# Refining a minibinder against a G/U mismatch-specific uracil-DNA glycosylase

The binder covers a surface of helices and loops on the *Methylobacillus* G/U mismatch-specific uracil-DNA glycosylase, where a hydrophobic patch lies among polar and charged side chains. The binder is an 82-residue miniprotein with two strands and three helices.

Target sequence: MPQQHMLVHSFPPAITPGCRVLILGSMPGKRSLEMQAYYAHPQNLFWPFITHLFNIPPESGYQERLRLLNQQHIGIWDVLKECVRTSSLDGDIEETSIVANDFSALFMQFPHIRHIFFNGSKAEQAFRRHVLKRQIIPAHLHYHKLPSTSPANASIKKEHKLAQWQQIISAIDG

Starting binder: MSEEKKLGKLEIKDEKGKVVLAYPLEWLMAGLSKEEVKAQIEGTEEALKEAPESDKENREELEFFKKKFEEYLKELEKKEKQ

In silico complex, binder last:
């Protein structure tokens, strides 16, 4: 099978005006791009954690899960808008190809966001490197890093990841 | 509905063996079309080809998910013919 560089695009944000929390990944994985849905890999812990923490019914379809998440004042997006990546490797991004999403515009449209939670270190690093250094971002935001829900990150036990993800509950109220 | 037709669940346990999260696998299937289920099966097969043979727990989990998607595909196909 020939190796091929692919230009990939992330999704629009899933956010509403009442959101106070924004959860950020770096870029959708291969399975999520194929399914056109956030965190679609069956081994990704994002939806198990979120549905557990916010009592979202297990039979809820993807679009209903997004709606219920927004109803809890939580939006989701990714840091990167587009990049070039090989079709065979998930983390093999060509650094010079990176275009970040426009967060300056997002925060003007959604002024009630106060807390940013990074789903993993790659999301945090991408935001610092490609957003904070290049865009005008409000000074009132609070930044938090959470252990990645990706199956590729097995260094932290799932129960300990869940405990750290509980931080989101406090942020919504605050 | 019989217990044989229930989807399984993923459990996260603490160090004492208590379940702290039960993930009902219905969420993986909820709202998926037949074509989306087929895509998940294909993606899981690709992941199995790429997973190291030494990573036995990961491979077992992938086989489990593949089996569950295949069972759900059969249910969807039955409903179309009724």
């Amino acid at each position: 099978m020939p190796q091929q560089h692919m230009l990939v695009h992330s999704f629009p944000p899933a956010i509403t005006p009442g959101c106070r929390v924004l959860i950020l990944g770096s870029m959708p994985g291969k399975r999520s791009l194929e399914m056109q849905a956030y965190y679609a890999h069956p081994q990704n812990l994002f939806w198990p954690f979120i549905t557990h923490l916010f009592n979202i019914p297990p039979e809820s379809g993807y679009q209903e899960r997004l709606r219920l998440l927004n109803q809890q004042h939580i939006g989701i997006w990714d840091v990167l808008k587009e990049c070039v990546r090989t079709s065979s490797l998930d983390g093999d991004i060509e650094e010079t190809s990176i275009v970040a999403n426009d967060f300056s515009a997002l925060f003007m449209q959604f002024p009630h966001i106060r807390h940013i939670f990074f789903n993993g270190s790659k999301a945090e690093q991408a935001f610092r490197r490609h957003v904070l250094k290049r865009q005008i971002i409000p000074a009132h935001l609070h930044y938090h890093k959470l252990p990645s829900t990706s199956p590729a990150n097995a260094s932290i036990k799932k129960e300990h990841k869940l405990a750290q993800w509980q931080q989101i509950i406090s942020a919504i109220d605050g | 509905m019989s217990e044989e037709k229930k989807l399984g669940k993923l459990e996260i346990k603490d160090e004492k063996g208590k379940v702290v999260l039960a993930y009902p696998l219905e969420w993986l299937m909820a709202g998926l079309s037949k074509e989306e289920v087929k895509a998940q099966i294909e993606g899981t097969e690709e992941a199995l080809k790429e997973a190291p043979e030494s990573d036995k727990e990961n491979r077992e989990e992938l086989e489990f998910f593949k089996k569950k998607f295949e069972e759900y595909l059969k249910e969807l196909e039955k409903k179309e013919k009724q």

At the start, the binder's strands lie against target P48, F49, H52, P58, K158, E159 and L162. Its first helix touches P42 and P58, its second runs past K30, R31, E34 and M35, and its third meets P42 and Q43.

All structures and effects on binding here come from computation, not experiment. Each step mutates the binder and compares the result with the baseline, the best design so far.

## Step 1: D14S and Y23N

Binder D14, in a loop, grazes target E159, while Y23, on the second strand, rests on P48. Replacing both is expected to reduce affinity sharply, and no reliable pose emerges. Losing the aromatic ring against proline may matter, but the two effects cannot be separated. The baseline stays.

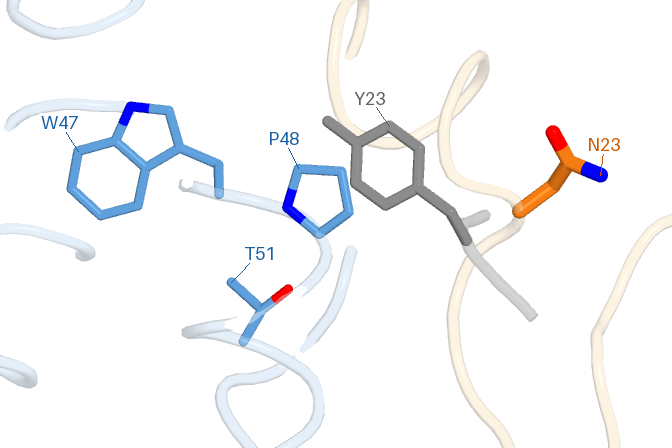
Y23N overlaid on the baseline pose near target W47, P48 and T51, with the old side chain gray, the new one orange and target residues blue. Here and below, any dashes link polar atoms that lie close in one sampled model; a bond that most other predictions lack is treated as absent in the text.

## Step 2: E36Q

Binder E36, on the second helix, lies against target M35. With glutamine, computed binding goes up, and E36Q joins the baseline. The M35 contact is unchanged, so contacts alone do not explain the gain; a neutral amide may be easier to place against methionine than a charge.

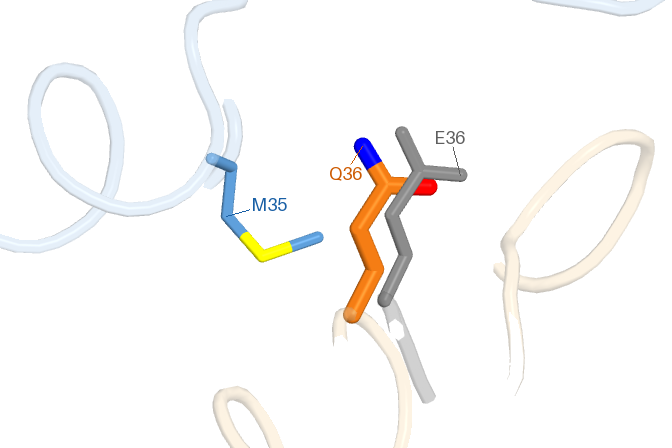
E36Q beside target M35.

## Step 3: E61D

On the third helix, binder E61 hydrogen-bonds to target Q43 and forms a salt bridge with K158. Shortening it to aspartate is expected to reduce affinity, so glutamate stays. D61 keeps the salt bridge but loses the hydrogen bond, probably because it cannot reach both partners.

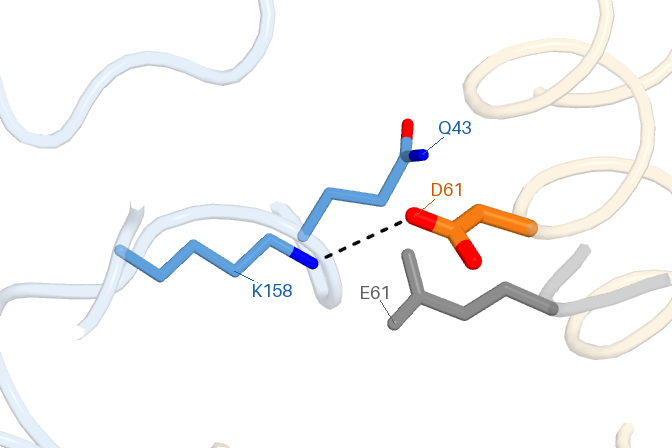
E61D with target Q43 and K158.

## Step 4: A39E

Binder A39, on the second helix, makes only glancing contact with target M35. Glutamate here is expected to enhance affinity and is carried forward.

E39 forms a salt bridge with R31, which plausibly outweighs repulsion from nearby E34. The pose also shifts: binder W27 gains contact with E59, L28 with P48, and Q36 makes a backbone hydrogen bond to R31. Binder Q36 and Q40 leave M35, and Q40 loses its bond to the backbone of target A40. The benefit may reflect this whole rearrangement.

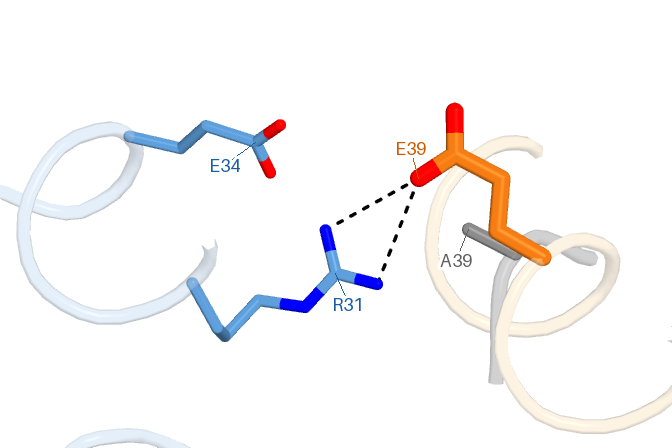
A39E near target R31 and E34, with the old binder overlaid on the new pose.

## Step 5: L10Y

Binder L10, on the first strand, touches target P48. Computed binding holds roughly steady with tyrosine, and the baseline keeps leucine. Y10 sits against L45 instead, apparently trading one hydrophobic contact for a comparable one.

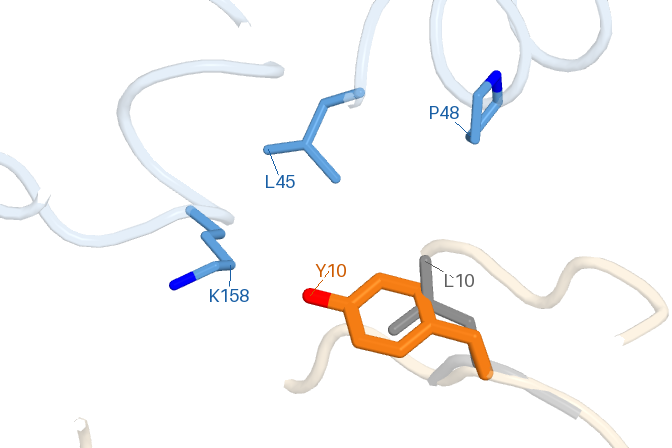
L10Y among target L45, P48 and K158.

## Step 6: I12L and D14F

Binder I12, on the first strand, lies against target K158 and E159, and D14 brushes E159. Computed binding goes down steeply for this pair, which yields no dependable pose and is dropped. Altered branching at position 12 or a bulky ring in the loop could be responsible.

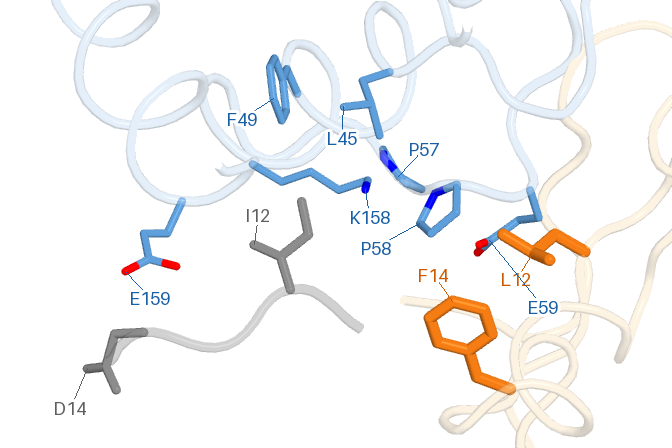
I12L and D14F overlaid on the baseline pose, with target residues including F49, K158 and E159.

## Step 7: I12E

Here binder I12, with its contacts to target K158 and E159, changes alone. Glutamate is expected to reduce affinity greatly, and the complex cannot be modelled with confidence. Although K158 offers an opposite charge, the site probably needs nonpolar packing, and E159 could repel an acid. Isoleucine stays.

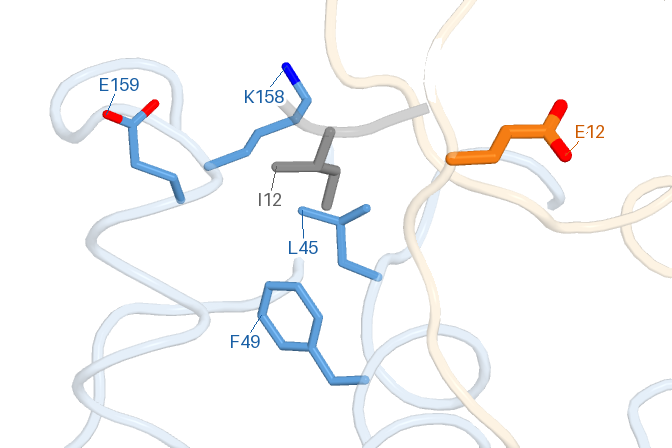
I12E overlaid on the baseline pose near target L45, F49, K158 and E159.

## Step 8: T44N and F69Y

Binder T44, on the second helix, now only skims target Q43, while F69, on the third, covers P42 and Q43. Together these mutations are expected to enhance affinity, and both enter the baseline.

N44 hydrogen-bonds to Q43, and Y69 does too while preserving the ring's packing. A glutamine amide can both donate and accept hydrogen bonds, so additional polar partners plausibly suit it. Neither mutation can be credited individually.

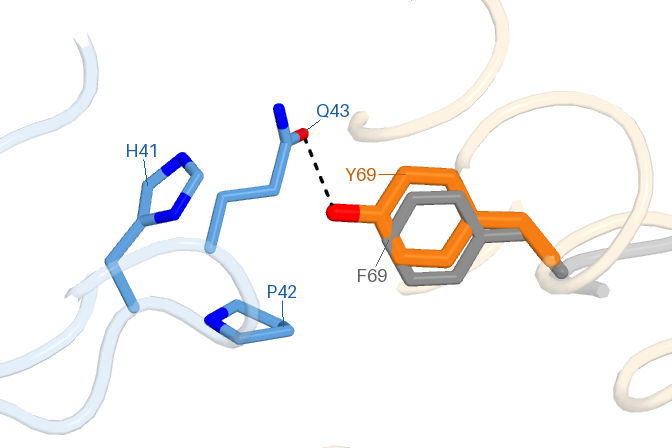
F69Y with target H41, P42 and Q43.

## Step 9: N58H

Binder N58, on the third helix, sits against target A154. Histidine leaves computed binding essentially unchanged and is not adopted. The A154 contact persists. Elsewhere, binder E57 gains a salt bridge with K157 while binder E15 approaches the like-charged E159, effects that may cancel.

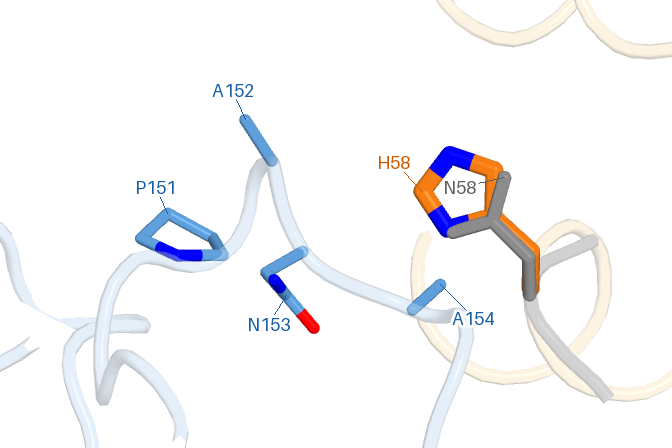
N58H beside target P151, A152, N153 and A154.

## Step 10: V20L

Binder V20, on the second strand, hydrogen-bonds through its backbone to target H52. Leucine is expected to make little difference to affinity, so valine remains. L20 retains that bond and adds contact with E159, suggesting that the backbone matters more here than extra side-chain reach.

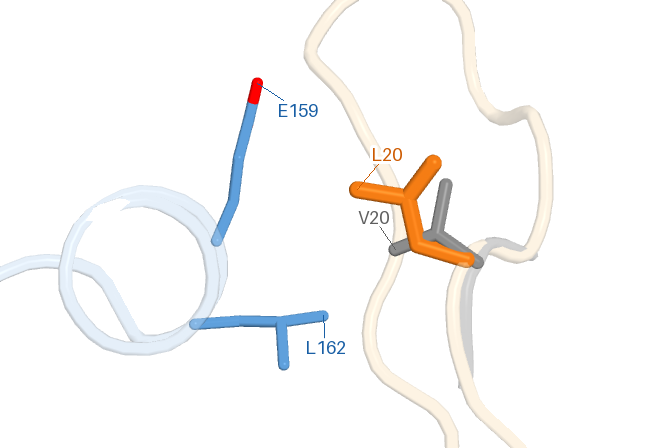
V20L near target E159 and L162.

## Step 11: D14H and E39D

Binder D14 lightly touches target E159, and E39 pairs with R31 close to E34. With both mutated, computed binding goes far down and no trustworthy pose remains. Aspartate may be too short for R31, though the loop mutation could equally be the cause. Neither is kept.

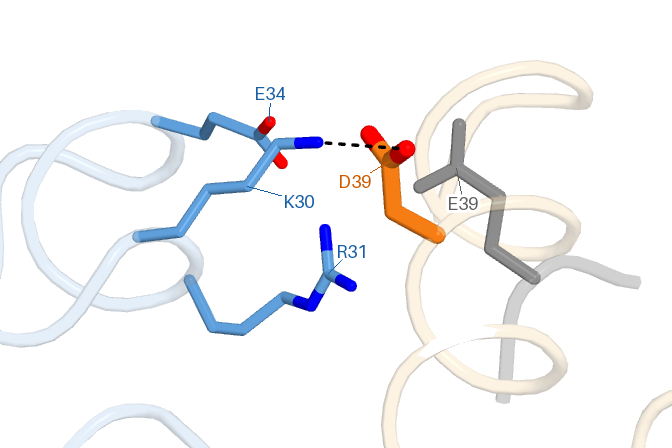
E39D with target K30, R31 and E34.

## Step 12: Q40M

On the second helix, binder Q40 hydrogen-bonds to target R31 and H41 and touches P42. Computed binding stays about level with methionine, leaving the baseline as it is. M40 packs against all three residues, perhaps offsetting the loss of those hydrogen bonds and of the backbone bond from binder Q36 to R31.

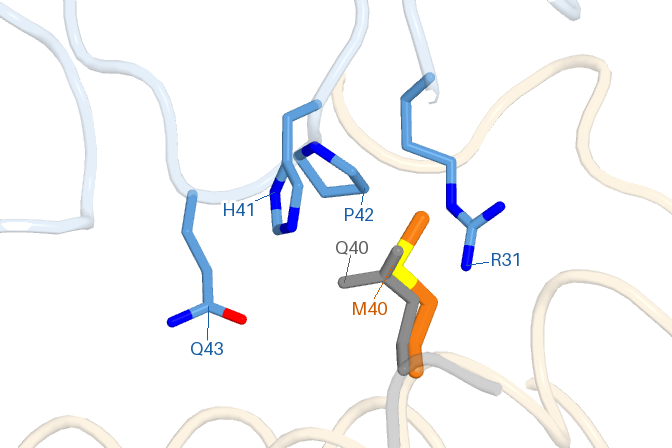
Q40M among target R31, H41, P42 and Q43.

## Step 13: L21F

Binder L21, on the second strand, nestles among target P48, F49, H52 and L162. Phenylalanine is expected to reduce affinity substantially and is discarded.

F21 touches the same residues, but its neighbors suffer: binder L10 loses P48, V20 loses its bond to H52, and Y23 loses T51. The larger ring probably props the strands away from the target.

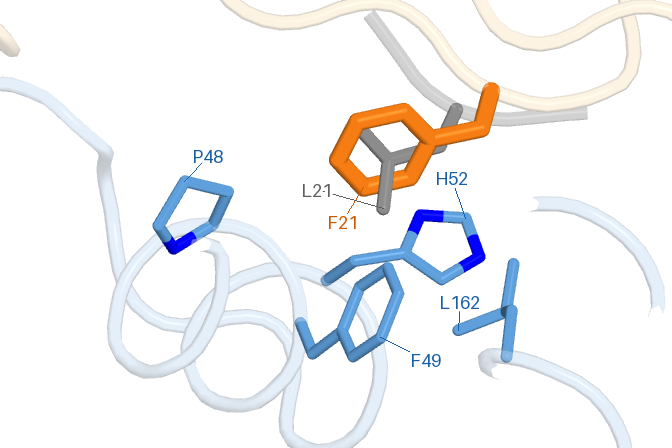
L21F with target P48, F49, H52 and L162.

## Step 14: F65G

Binder F65, on the third helix, lies against target Q43. Glycine sends computed binding sharply down, with no convincing pose, so phenylalanine stays. Removing the ring eliminates a packing surface, and glycine's flexibility may also destabilize the helix.

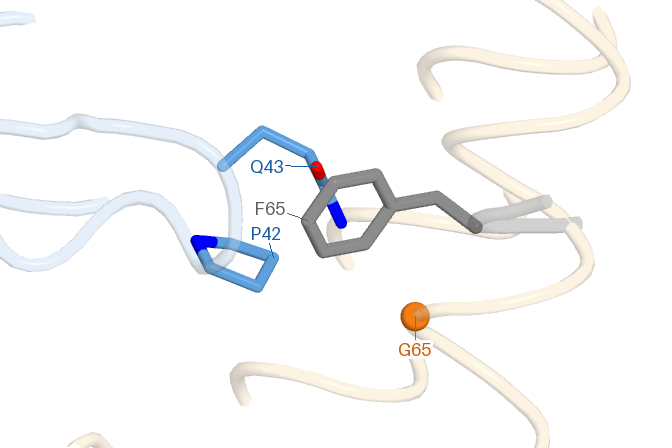
F65G beside target P42 and Q43.

## Step 15: V20P

Binder V20, whose backbone bonds to target H52, now becomes proline. A large reduction in affinity is expected, the pose is uncertain, and valine is retained. Unlike valine or leucine, proline lacks a backbone NH and fits poorly in strands, so it likely disrupts the geometry this bond needs.

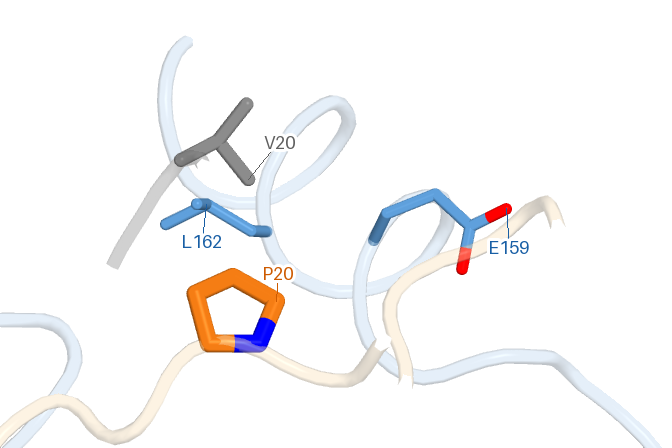
V20P overlaid on the baseline pose near target E159 and L162.

## Step 16: E39G and E61R

Binder E39 and E61 form salt bridges with target R31 and K158, respectively. After both substitutions, computed binding goes down heavily and the binder cannot be placed reliably. Glycine removes one charge, while arginine would face K158 with a like charge; either or both may be responsible. The glutamates stay.

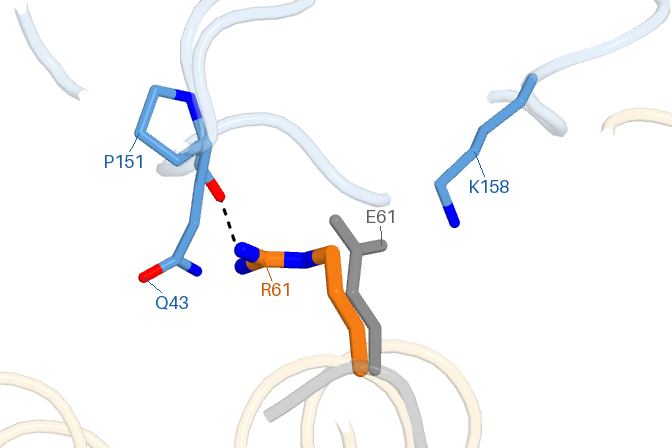
E61R with target Q43, P151 and K158.

## Step 17: Y23E

Binder Y23 now spans target P48, T51 and P58. Glutamate is expected to reduce affinity, so the baseline keeps tyrosine.

E23 still touches P48, hydrogen-bonds to T51 and forms a salt bridge with target R65. However, it gives up P58, while binder L28 loses P42 and N44 loses its bond to Q43. The new polar contacts apparently cannot replace a broad ring between prolines.

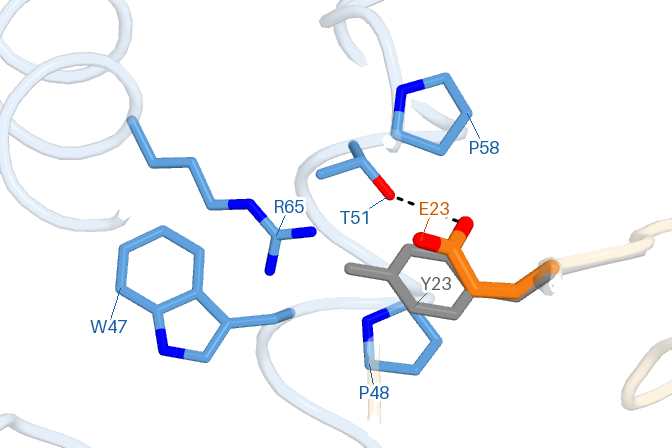
Y23E among target W47, P48, T51, P58 and R65.

## The resulting design

The best design carries E36Q, A39E, T44N and F69Y. Its computed binding is far above that of the starting binder, and its interface is modelled with confidence.

Final binder: MSEEKKLGKLEIKDEKGKVVLAYPLEWLMAGLSKEQVKEQIEGNEEALKEAPESDKENREELEFFKKKYEEYLKELEKKEKQ

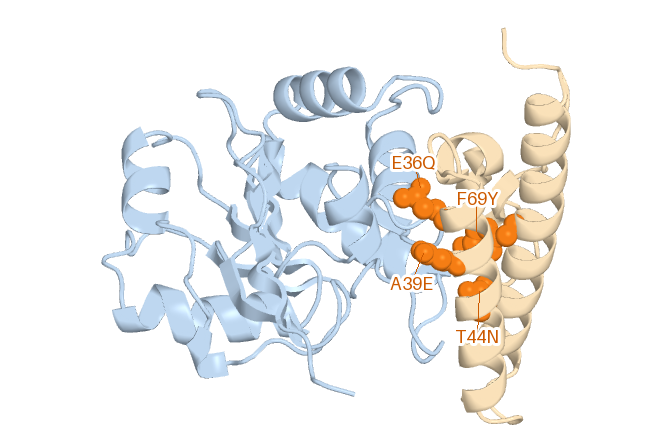
The final complex, with the target pale blue, the binder pale orange and the mutated side chains as orange spheres.

## What this target wants from a binder

On the strands, the predictions favor well-fitted, largely nonpolar side chains: isoleucine at binder position 12 against target F49, K158 and E159, leucine at 21 in the patch around F49, and tyrosine at 23 across P48 and P58. Position 20 needs a backbone able to bond with H52.

On the helices, they favor glutamine at 36, glutamate at 39 facing target R31, and glutamate at 61 facing K158. Around target Q43, they favor phenylalanine at binder position 65, with asparagine at 44 and tyrosine at 69 together supplying hydrogen bonds. Binder positions 10, 40 and 58 each tolerate the alternative tried, without a predicted gain.

The predictions argue against glutamate at 12 or 23, phenylalanine at 21, proline at 20, aspartate at 61 and glycine at 65. Binder D14 warrants caution: every variant that changes it fares much worse, but each also carries another mutation, so its own role is unresolved.